# Design review: an antibody Fv against threonylcarbamoyl-AMP synthase

Target, threonylcarbamoyl-AMP synthase from a Gammaproteobacteria bacterium: MDRLKEALSELKLGGVIAFPSEGVWGLGCDPNNESAVTKLLRLKQRPMDKGLILVGGTIRHMEPYIEVERYKAKLLTKWPGPHTWVVPTFSTPKWITGRNSSVAVRVSSHPVISLLCGKFGGAIVSSSANLQGETPAKSRKEVEEIFEGIKVVEGKLGILQGPTPIQEIETNNWIRKPSVL

Starting Fv, with heavy (H:) and light (L:) chains each numbered sequentially: VH: QVQLVESGGGVVRPGRSLRLSCAASGFTFSYKAMNWVRQAPGKGLEWVAYINPGGREKYYRDSVKGRFTISRDDSKNTLYLQMNSLRTEDTAVYYCARENLLASDKKSYGYAMDVWGLGTTVTVSS VL: DIVMTQSPLSLSVTPGEPASISCRSSQSLLDPAGDSFLDWYLQKPGHSPQLLIYLASYRASGVPDRFSGSGSGTEYTLKISRVEAEDVGVYYCMQSLQLPYTFGQGTKLEIK

Predicted starting complex, target first:
């Protein structure tokens, strides 16, 4: 747990952390801190993006970013769990959404993510721990070798073979379909 | 013990080709972006080309676009520069350089060329 | 392309005295996080370049604390608080904000 306290301090100070998720290691930062998001994108070594996803431990962590009550029944068909919804938004910072009018969000049941977001008191940015165009890190040692000096939350990956599926909430269109095991 | 060693330089006439190699050791080569930087005799440093980890993104200074190709073979820990249609103004010492993540204690992150090879000399003359 | 301009281009310093080298960029080197993407290199006679300073002000590993960098935006300075004989060489600033990376002309430091 000493690593968790270091990671929480890093988040609050506008730094970037690495953490295990459902299928890959991720990079995370405070979504309300533009400087932190800029640093995360720089670490990935080119503006990128396979998605700046907001991840939380409870659905209330999404209240600042989406109209939770409007979509709650549908969100909860998958949450908490390894499912990313793309939801229309007017209240998510532009450095998260970019040119889009929607945001990718997930309420995770992963124990490290749930604890981290709970202690942080809100959602965090989640992006796969990889340089642009490369395979996401699958171990703590890989993360530390790619991103030397980054604060790392200890833990194990979940059982997914890769990143979570991504689905648009209003259309049900799949942006990323569930992986076949 | 991080080390970069260039080879493949030589004396050639204008219009000819050379292939430079840079052998890397002491680090995980596939995780690092790599650069070629050159220095003409008595002149300053000049960036030539960049290749990202994995090799899918390549960038060149304008004066070498279409003539030079940067590439990497991660299984051999080797960076390459194929130089075609050489000109006298390409005469220089060519350095390979590793681009590495440097994290400050004040939460600033930057990539910089922290390890350089010894250089290999290319002379293009008639 | 971002043009980097160094001054002076040559500097003679008495051992033990300070030295200061300026570097100016044709556009801001700040990113949205407020970091300045300006690096300093030293090329000693007969050697390849070595990194001294990254992000304008942070010393690379093994660089003595008599070297310091400062500046932001378009104006940057490298200072050596007390010049030693081993500091002889050519100093280059380089912007790393965007490709193509570009160097200043170099500043040759010599001992009187």

All structures here were predicted, and all outcomes were computed at their interfaces rather than measured.

## CDR-H3 and CDR-L1 along the target's Glu34 to Met48 stretch

The first candidate, with tryptophan in place of H:Tyr111 in CDR-H3, scored below the starting design, which remained the incumbent. The tyrosine had hydrogen-bonded to the backbone of target Leu43 and rested against Leu43 and Gln45. Tryptophan is bulkier and lacks the hydroxyl, either of which may explain why the variant could not be placed reliably.

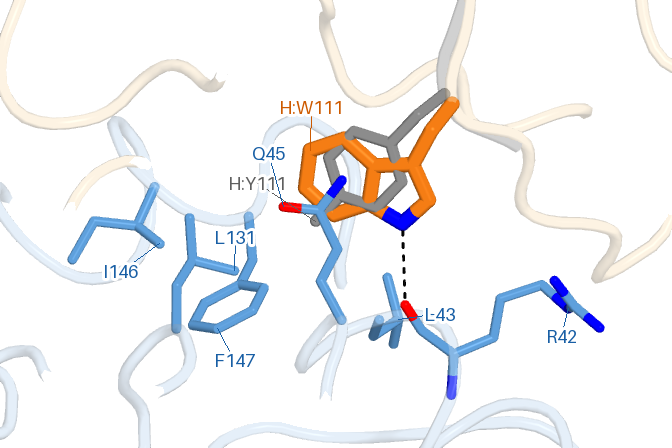
Tryptophan (orange) in place of H:Tyr111 (gray), with target residues including Arg42, Leu43 and Gln45 in blue. Each close-up shows one of several predicted models, with close polar atoms joined by dashes; some don't hold up in repeat predictions, and the text doesn't count them.

Histidine in place of L:Phe37 in CDR-L1 also scored below the incumbent. The phenyl ring had lain against target Arg42, and a smaller, more polar ring is plausibly a poorer partner for arginine. The variant's pose was too uncertain to confirm this.

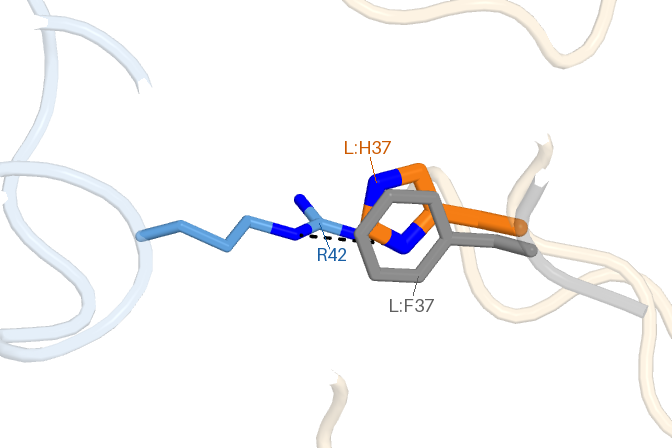
Histidine in place of L:Phe37, beside target Arg42.

With arginine in place of L:Pro32, the next candidate scored above the incumbent and replaced it. Proline had touched only target Thr38. Arginine kept that contact, reached Met48 and formed a salt bridge with Glu34. Its length and charge apparently outweighed the loss of a hydrogen bond from H:Arg56 to the backbone of target Gly133.

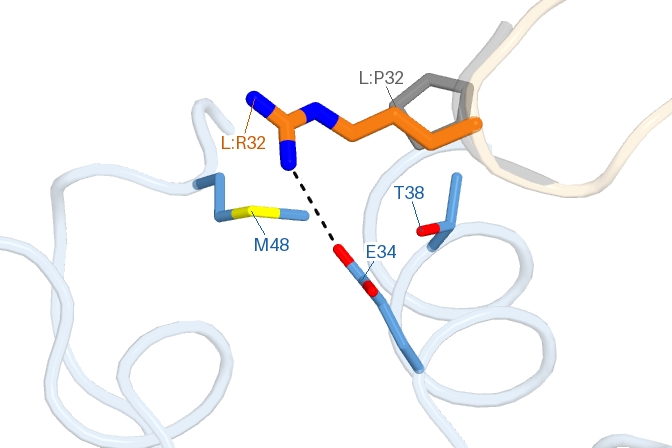
Arginine in place of L:Pro32, with target Glu34, Thr38 and Met48.

Tyrosine in place of L:Asp35, in the same loop, scored far below the new incumbent and gave no dependable pose. The aspartate had only grazed target Lys39, so direct contacts did not explain a drop this large. Its negative charge may have suited the nearby Lys39 and Arg42, or the ring may have been too big.

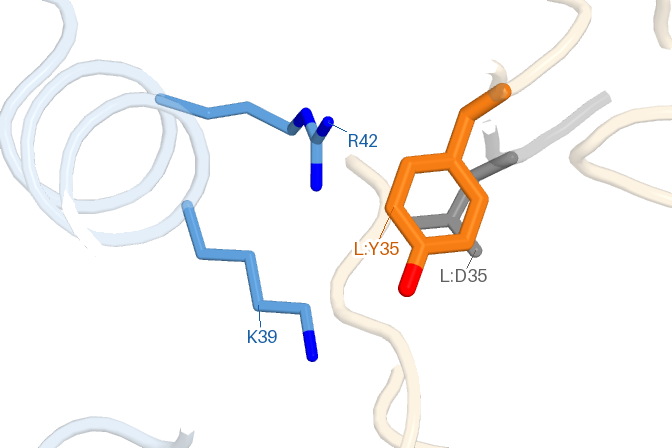
Tyrosine in place of L:Asp35, near target Lys39 and Arg42.

A candidate carrying tyrosine in place of L:Arg32 likewise fell far below the incumbent, so the arginine stayed. No trustworthy structure emerged, but a neutral ring could not have kept the salt bridge to target Glu34, and it may have fitted less easily along Thr38 and Met48.

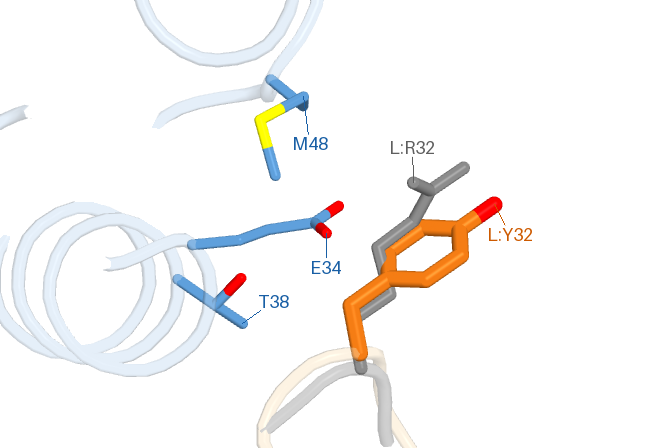
Tyrosine in place of L:Arg32, with target Glu34, Thr38 and Met48.

## CDR-H1 and the target's Glu145 and Glu148

Lysine in place of H:Thr28 scored level with the incumbent and was not kept. A marginal contact with target Glu145 became a salt bridge, while H:Tyr109 lost its packing against target Val16. The changes may have cancelled, or the new charge pair may have been too exposed to water to add much.

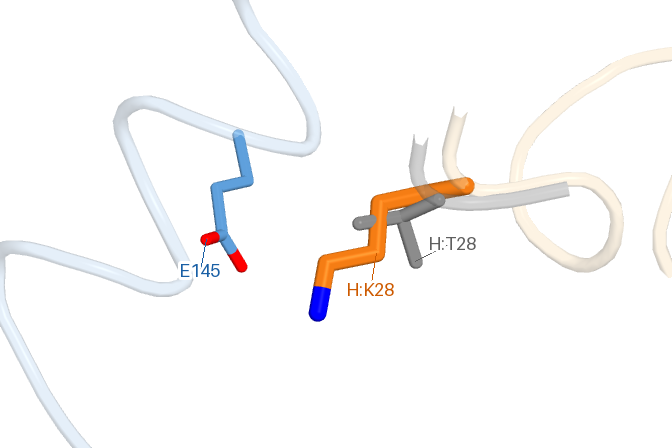
Lysine in place of H:Thr28, beside target Glu145.

Putting glutamate in place of H:Lys32 sent the score far below the incumbent's. The lysine had formed a salt bridge with target Glu148, and the variant could not be positioned with confidence. Reversing the charge probably turned attraction into repulsion from both Glu148 and Glu145.

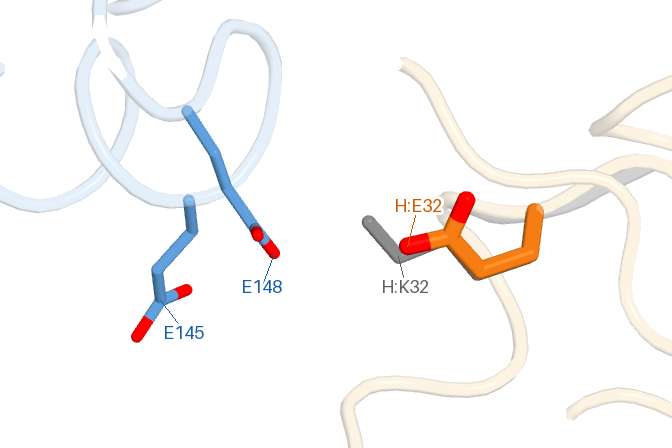
Glutamate in place of H:Lys32, overlaid on the earlier pose with target Glu145 and Glu148.

## CDR-H3 near target Val16 and CDR-H2 near target Leu131

Aspartate in place of H:Tyr109 scored far below the incumbent. This CDR-H3 tyrosine had hydrogen-bonded to target Glu10 and the backbone of Val16, with its ring against Val16, Lys39 and Leu43. The variant's placement was unresolved, but a short acid would presumably leave that largely nonpolar surface uncovered and bring a like charge toward Glu10.

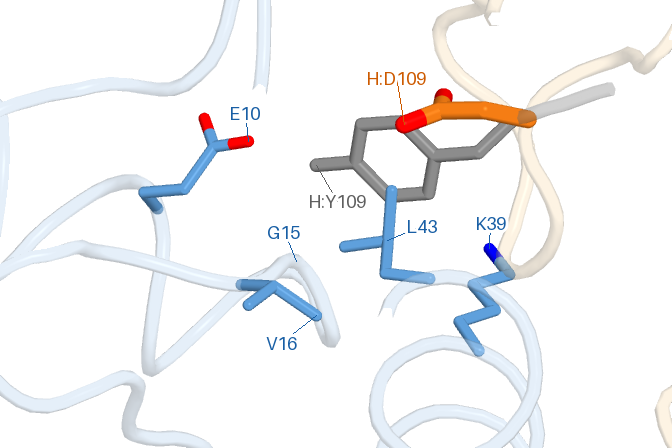
Aspartate in place of H:Tyr109, overlaid on the earlier pose with target Glu10, Val16, Lys39 and Leu43.

In CDR-H2, tyrosine in place of H:Pro53 scored above the incumbent and was carried forward. Proline had met only target Leu131, whereas tyrosine lay against Leu131, Glu134 and Ile146 and hydrogen-bonded to the Leu131 backbone. This broader footprint was the likely benefit. Nearby, H:Thr28 engaged target Glu145 and H:Asn52 met Leu131, although H:Gly54 lost its backbone hydrogen bond to Glu134 and H:Tyr109 its packing against Val16.

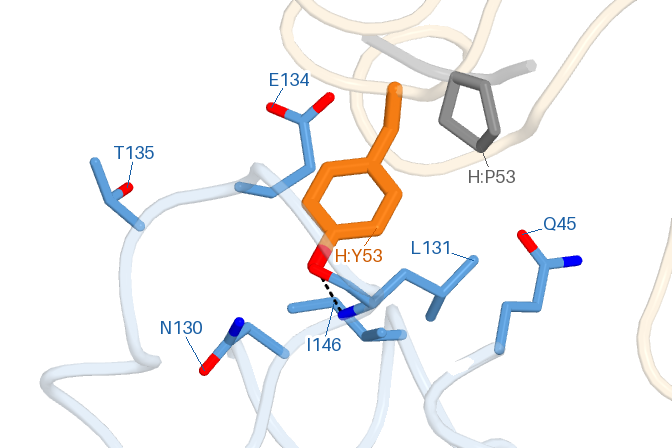
Tyrosine in place of H:Pro53, among target residues including Leu131, Glu134 and Ile146.

Histidine in place of H:Arg56 left the score essentially unchanged, and the incumbent stood. Both residues leaned on target Glu134 and bonded to it through their backbone. Histidine traded the salt bridge for a hydrogen bond, which suggested that a full positive charge was dispensable here.

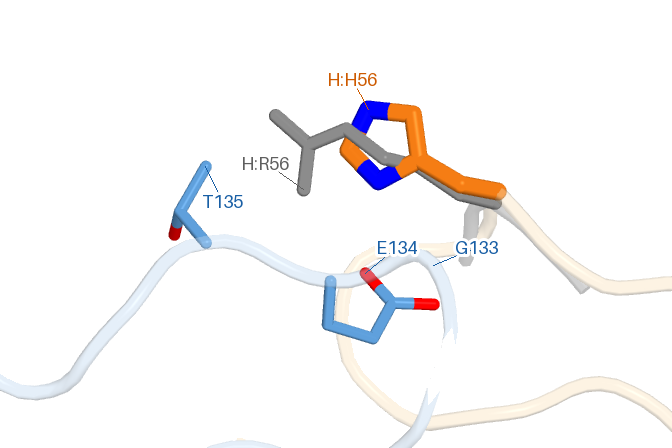
Histidine in place of H:Arg56, with target Gly133, Glu134 and Thr135.

The candidate with arginine in place of H:Tyr109 came in far below the incumbent. Packing against target Lys39 and Leu43 gave way to a hydrogen bond with the backbone of Gly149, and H:Lys107 lost its backbone bond to Lys39. Since side chains of either charge fared badly, the position probably depended on the uncharged aromatic ring.

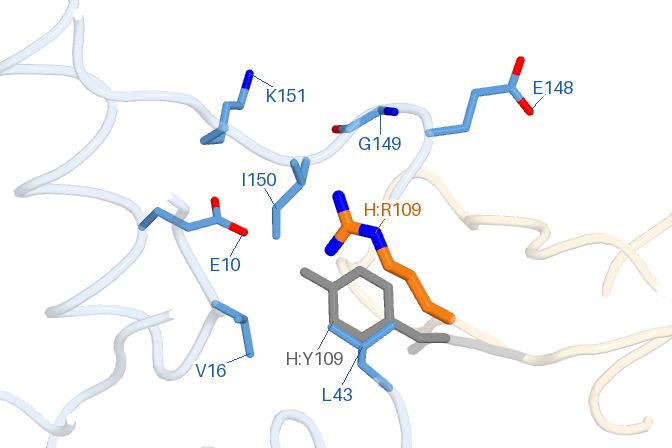
Arginine in place of H:Tyr109, among target residues including Glu10, Val16, Leu43 and Gly149.

## CDR-L1 and CDR-H3 at the target's N-terminal helices

Asparagine in place of L:Asp31 scored on a par with the incumbent and was set aside. The amide stayed against target Thr38 but gave up the salt bridge to Arg42, and H:Arg56 lost its bridge to Glu134. New backbone hydrogen bonds, from H:Lys106 to target Lys39 and from L:Ser96 to Arg42, may have compensated.

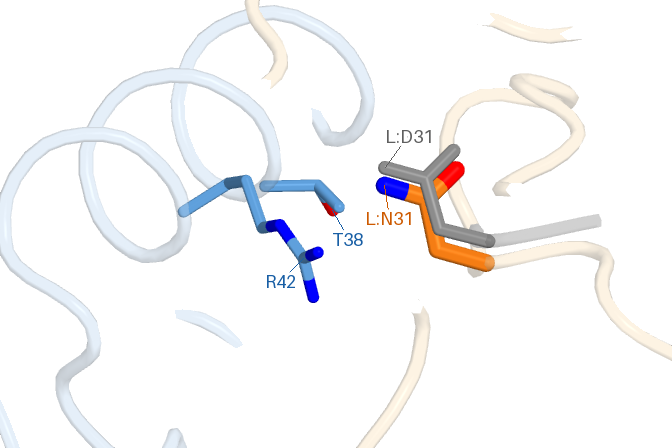
Asparagine in place of L:Asp31, with target Thr38 and Arg42.

Proline in place of H:Lys107 lifted the score above the incumbent's, and this candidate took over. The salt bridge to target Glu10 disappeared, yet proline still rested on Glu10, kept the backbone hydrogen bond to Lys39 and reached Leu13. Elsewhere, H:Lys32 gained a hydrogen bond to the target's Glu145 backbone, H:Asn100 gained one to Glu148, and H:Ala103 met Gly149. Packing lapsed between H:Glu57 and target Gly133 and between L:Asp31 and Thr38. Proline may have helped by stiffening CDR-H3 in a shape that fitted.

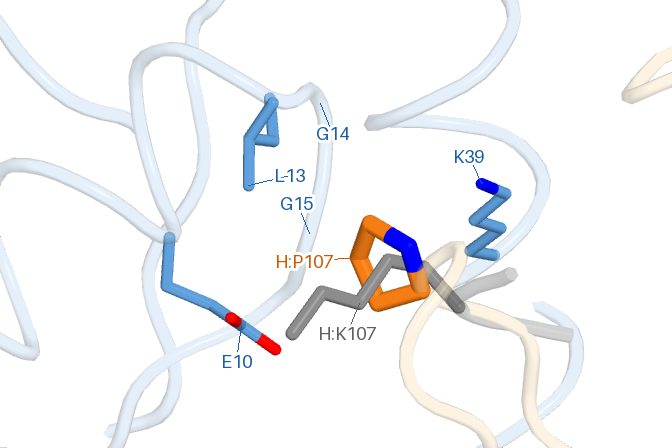
Proline in place of H:Lys107, with target residues including Glu10, Leu13 and Lys39.

## The heavy chain around the target's Gln45, Leu131 and Gln132

With asparagine in place of H:Ala33 in CDR-H1, the score stayed about even, and alanine was retained. Alanine had made no consistent contact, and asparagine merely brushed target Gln45 and Leu131, apparently too lightly to matter. H:Asn52 meanwhile shifted from target Leu131 to Glu134.

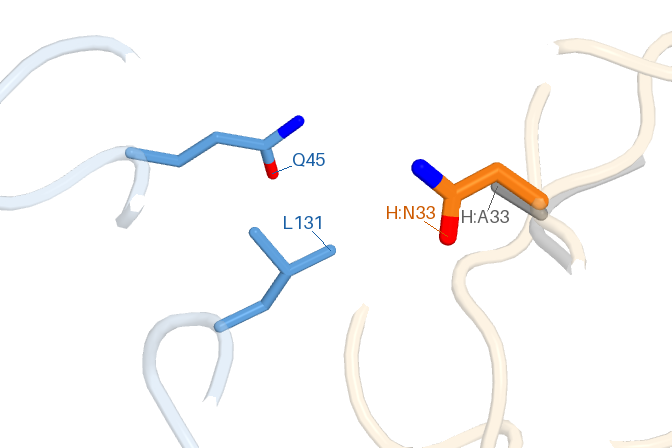
Asparagine in place of H:Ala33, near target Gln45 and Leu131.

Isoleucine in place of H:Tyr111 scored below the incumbent. It made no lasting contact, forfeiting the tyrosine's packing against target Leu43 and its hydrogen bond to that backbone. H:Leu101 picked up target Glu148, but H:Thr28, H:Asn52 and L:Arg32 all lost interactions. Together with the tryptophan result, this suggested that tyrosine's shape and hydroxyl mattered more than hydrophobic bulk.

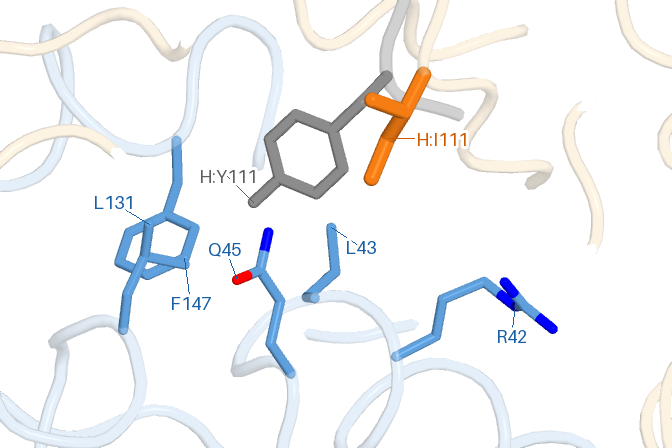
Isoleucine in place of H:Tyr111, with target residues including Leu43, Gln45 and Leu131.

Histidine in place of H:Glu57 in CDR-H2 roughly tied with the incumbent and was not adopted. Glutamate had skimmed target Gln132, Gly133 and Glu134, and histidine skimmed only Gln132, as might be expected of a tolerant edge position. H:Asn52 exchanged its contact with target Leu131 for a hydrogen bond to Glu134, against which H:Arg56 no longer packed.

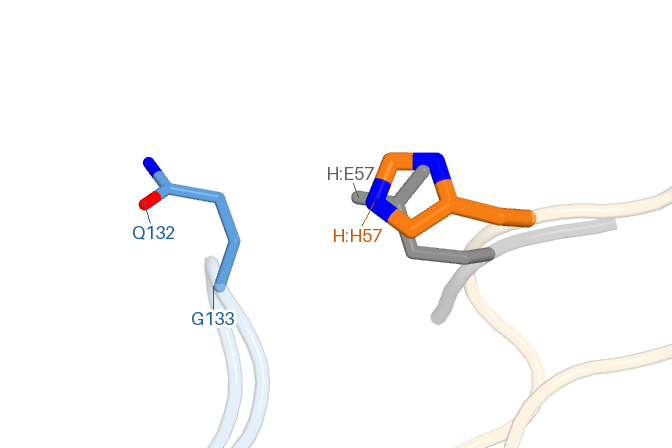
Histidine in place of H:Glu57, near target Gln132 and Gly133.

## CDR-L1 at the target's Arg42

Asparagine in place of L:Asp31, now tried alongside H:Pro107, scored far below the incumbent. The mutation removed the salt bridge to target Arg42, and the prediction settled on no reliable arrangement. The same change had been neutral alongside H:Lys107. A stiffer CDR-H3 may have prevented the earlier compensation, though no contacts were available to show it.

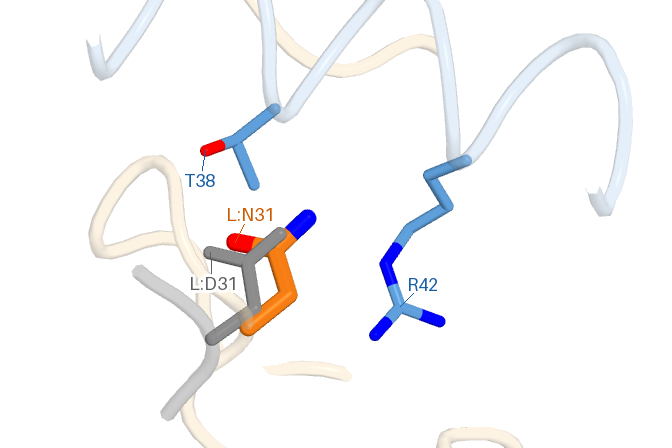
Asparagine in place of L:Asp31, overlaid on the earlier pose with target Thr38 and Arg42.

## The interface as a whole

The best design combined arginine in place of L:Pro32, tyrosine in place of H:Pro53 and proline in place of H:Lys107. It scored far above the start, and its interface was predicted with confidence.

Its sequence: VH: QVQLVESGGGVVRPGRSLRLSCAASGFTFSYKAMNWVRQAPGKGLEWVAYINYGGREKYYRDSVKGRFTISRDDSKNTLYLQMNSLRTEDTAVYYCARENLLASDKPSYGYAMDVWGLGTTVTVSS VL: DIVMTQSPLSLSVTPGEPASISCRSSQSLLDRAGDSFLDWYLQKPGHSPQLLIYLASYRASGVPDRFSGSGSGTEYTLKISRVEAEDVGVYYCMQSLQLPYTFGQGTKLEIK

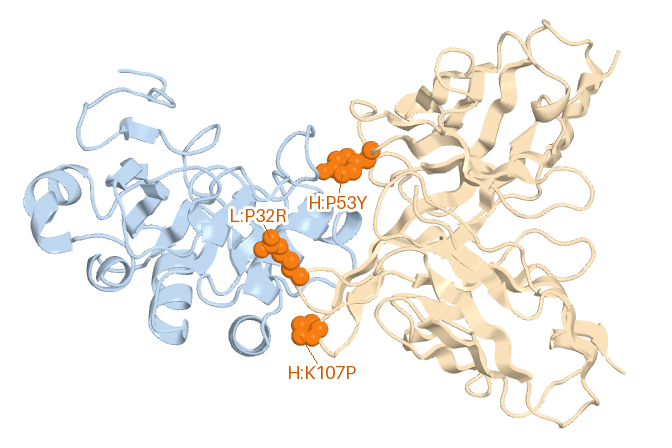
The final complex, with the target pale blue, the binder pale orange and the side chains that differ from the start as orange spheres.

In the heavy chain, the predictions favored tyrosines that both covered nonpolar surface and hydrogen-bonded to the target's backbone: H:Tyr109 at Val16, H:Tyr111 at Leu43 and H:Tyr53 at Leu131. They also preferred compact, rigid H:Pro107 to lysine beside target Glu10 and Leu13. Around these they favored complementary charges, pairing H:Lys32 with target Glu148, L:Arg32 with Glu34 and L:Asp31 with Arg42, which also met the aromatic ring of L:Phe37.

The substitutions tried at H:Thr28, H:Ala33, H:Arg56 and H:Glu57 made little computed difference. The changes to avoid, by these predictions, were a charged residue at H:Tyr109, tryptophan or isoleucine at H:Tyr111, charge reversal at H:Lys32, tyrosine at L:Arg32 or L:Asp35, histidine at L:Phe37, and removal of the L:Asp31 charge once H:Pro107 was present.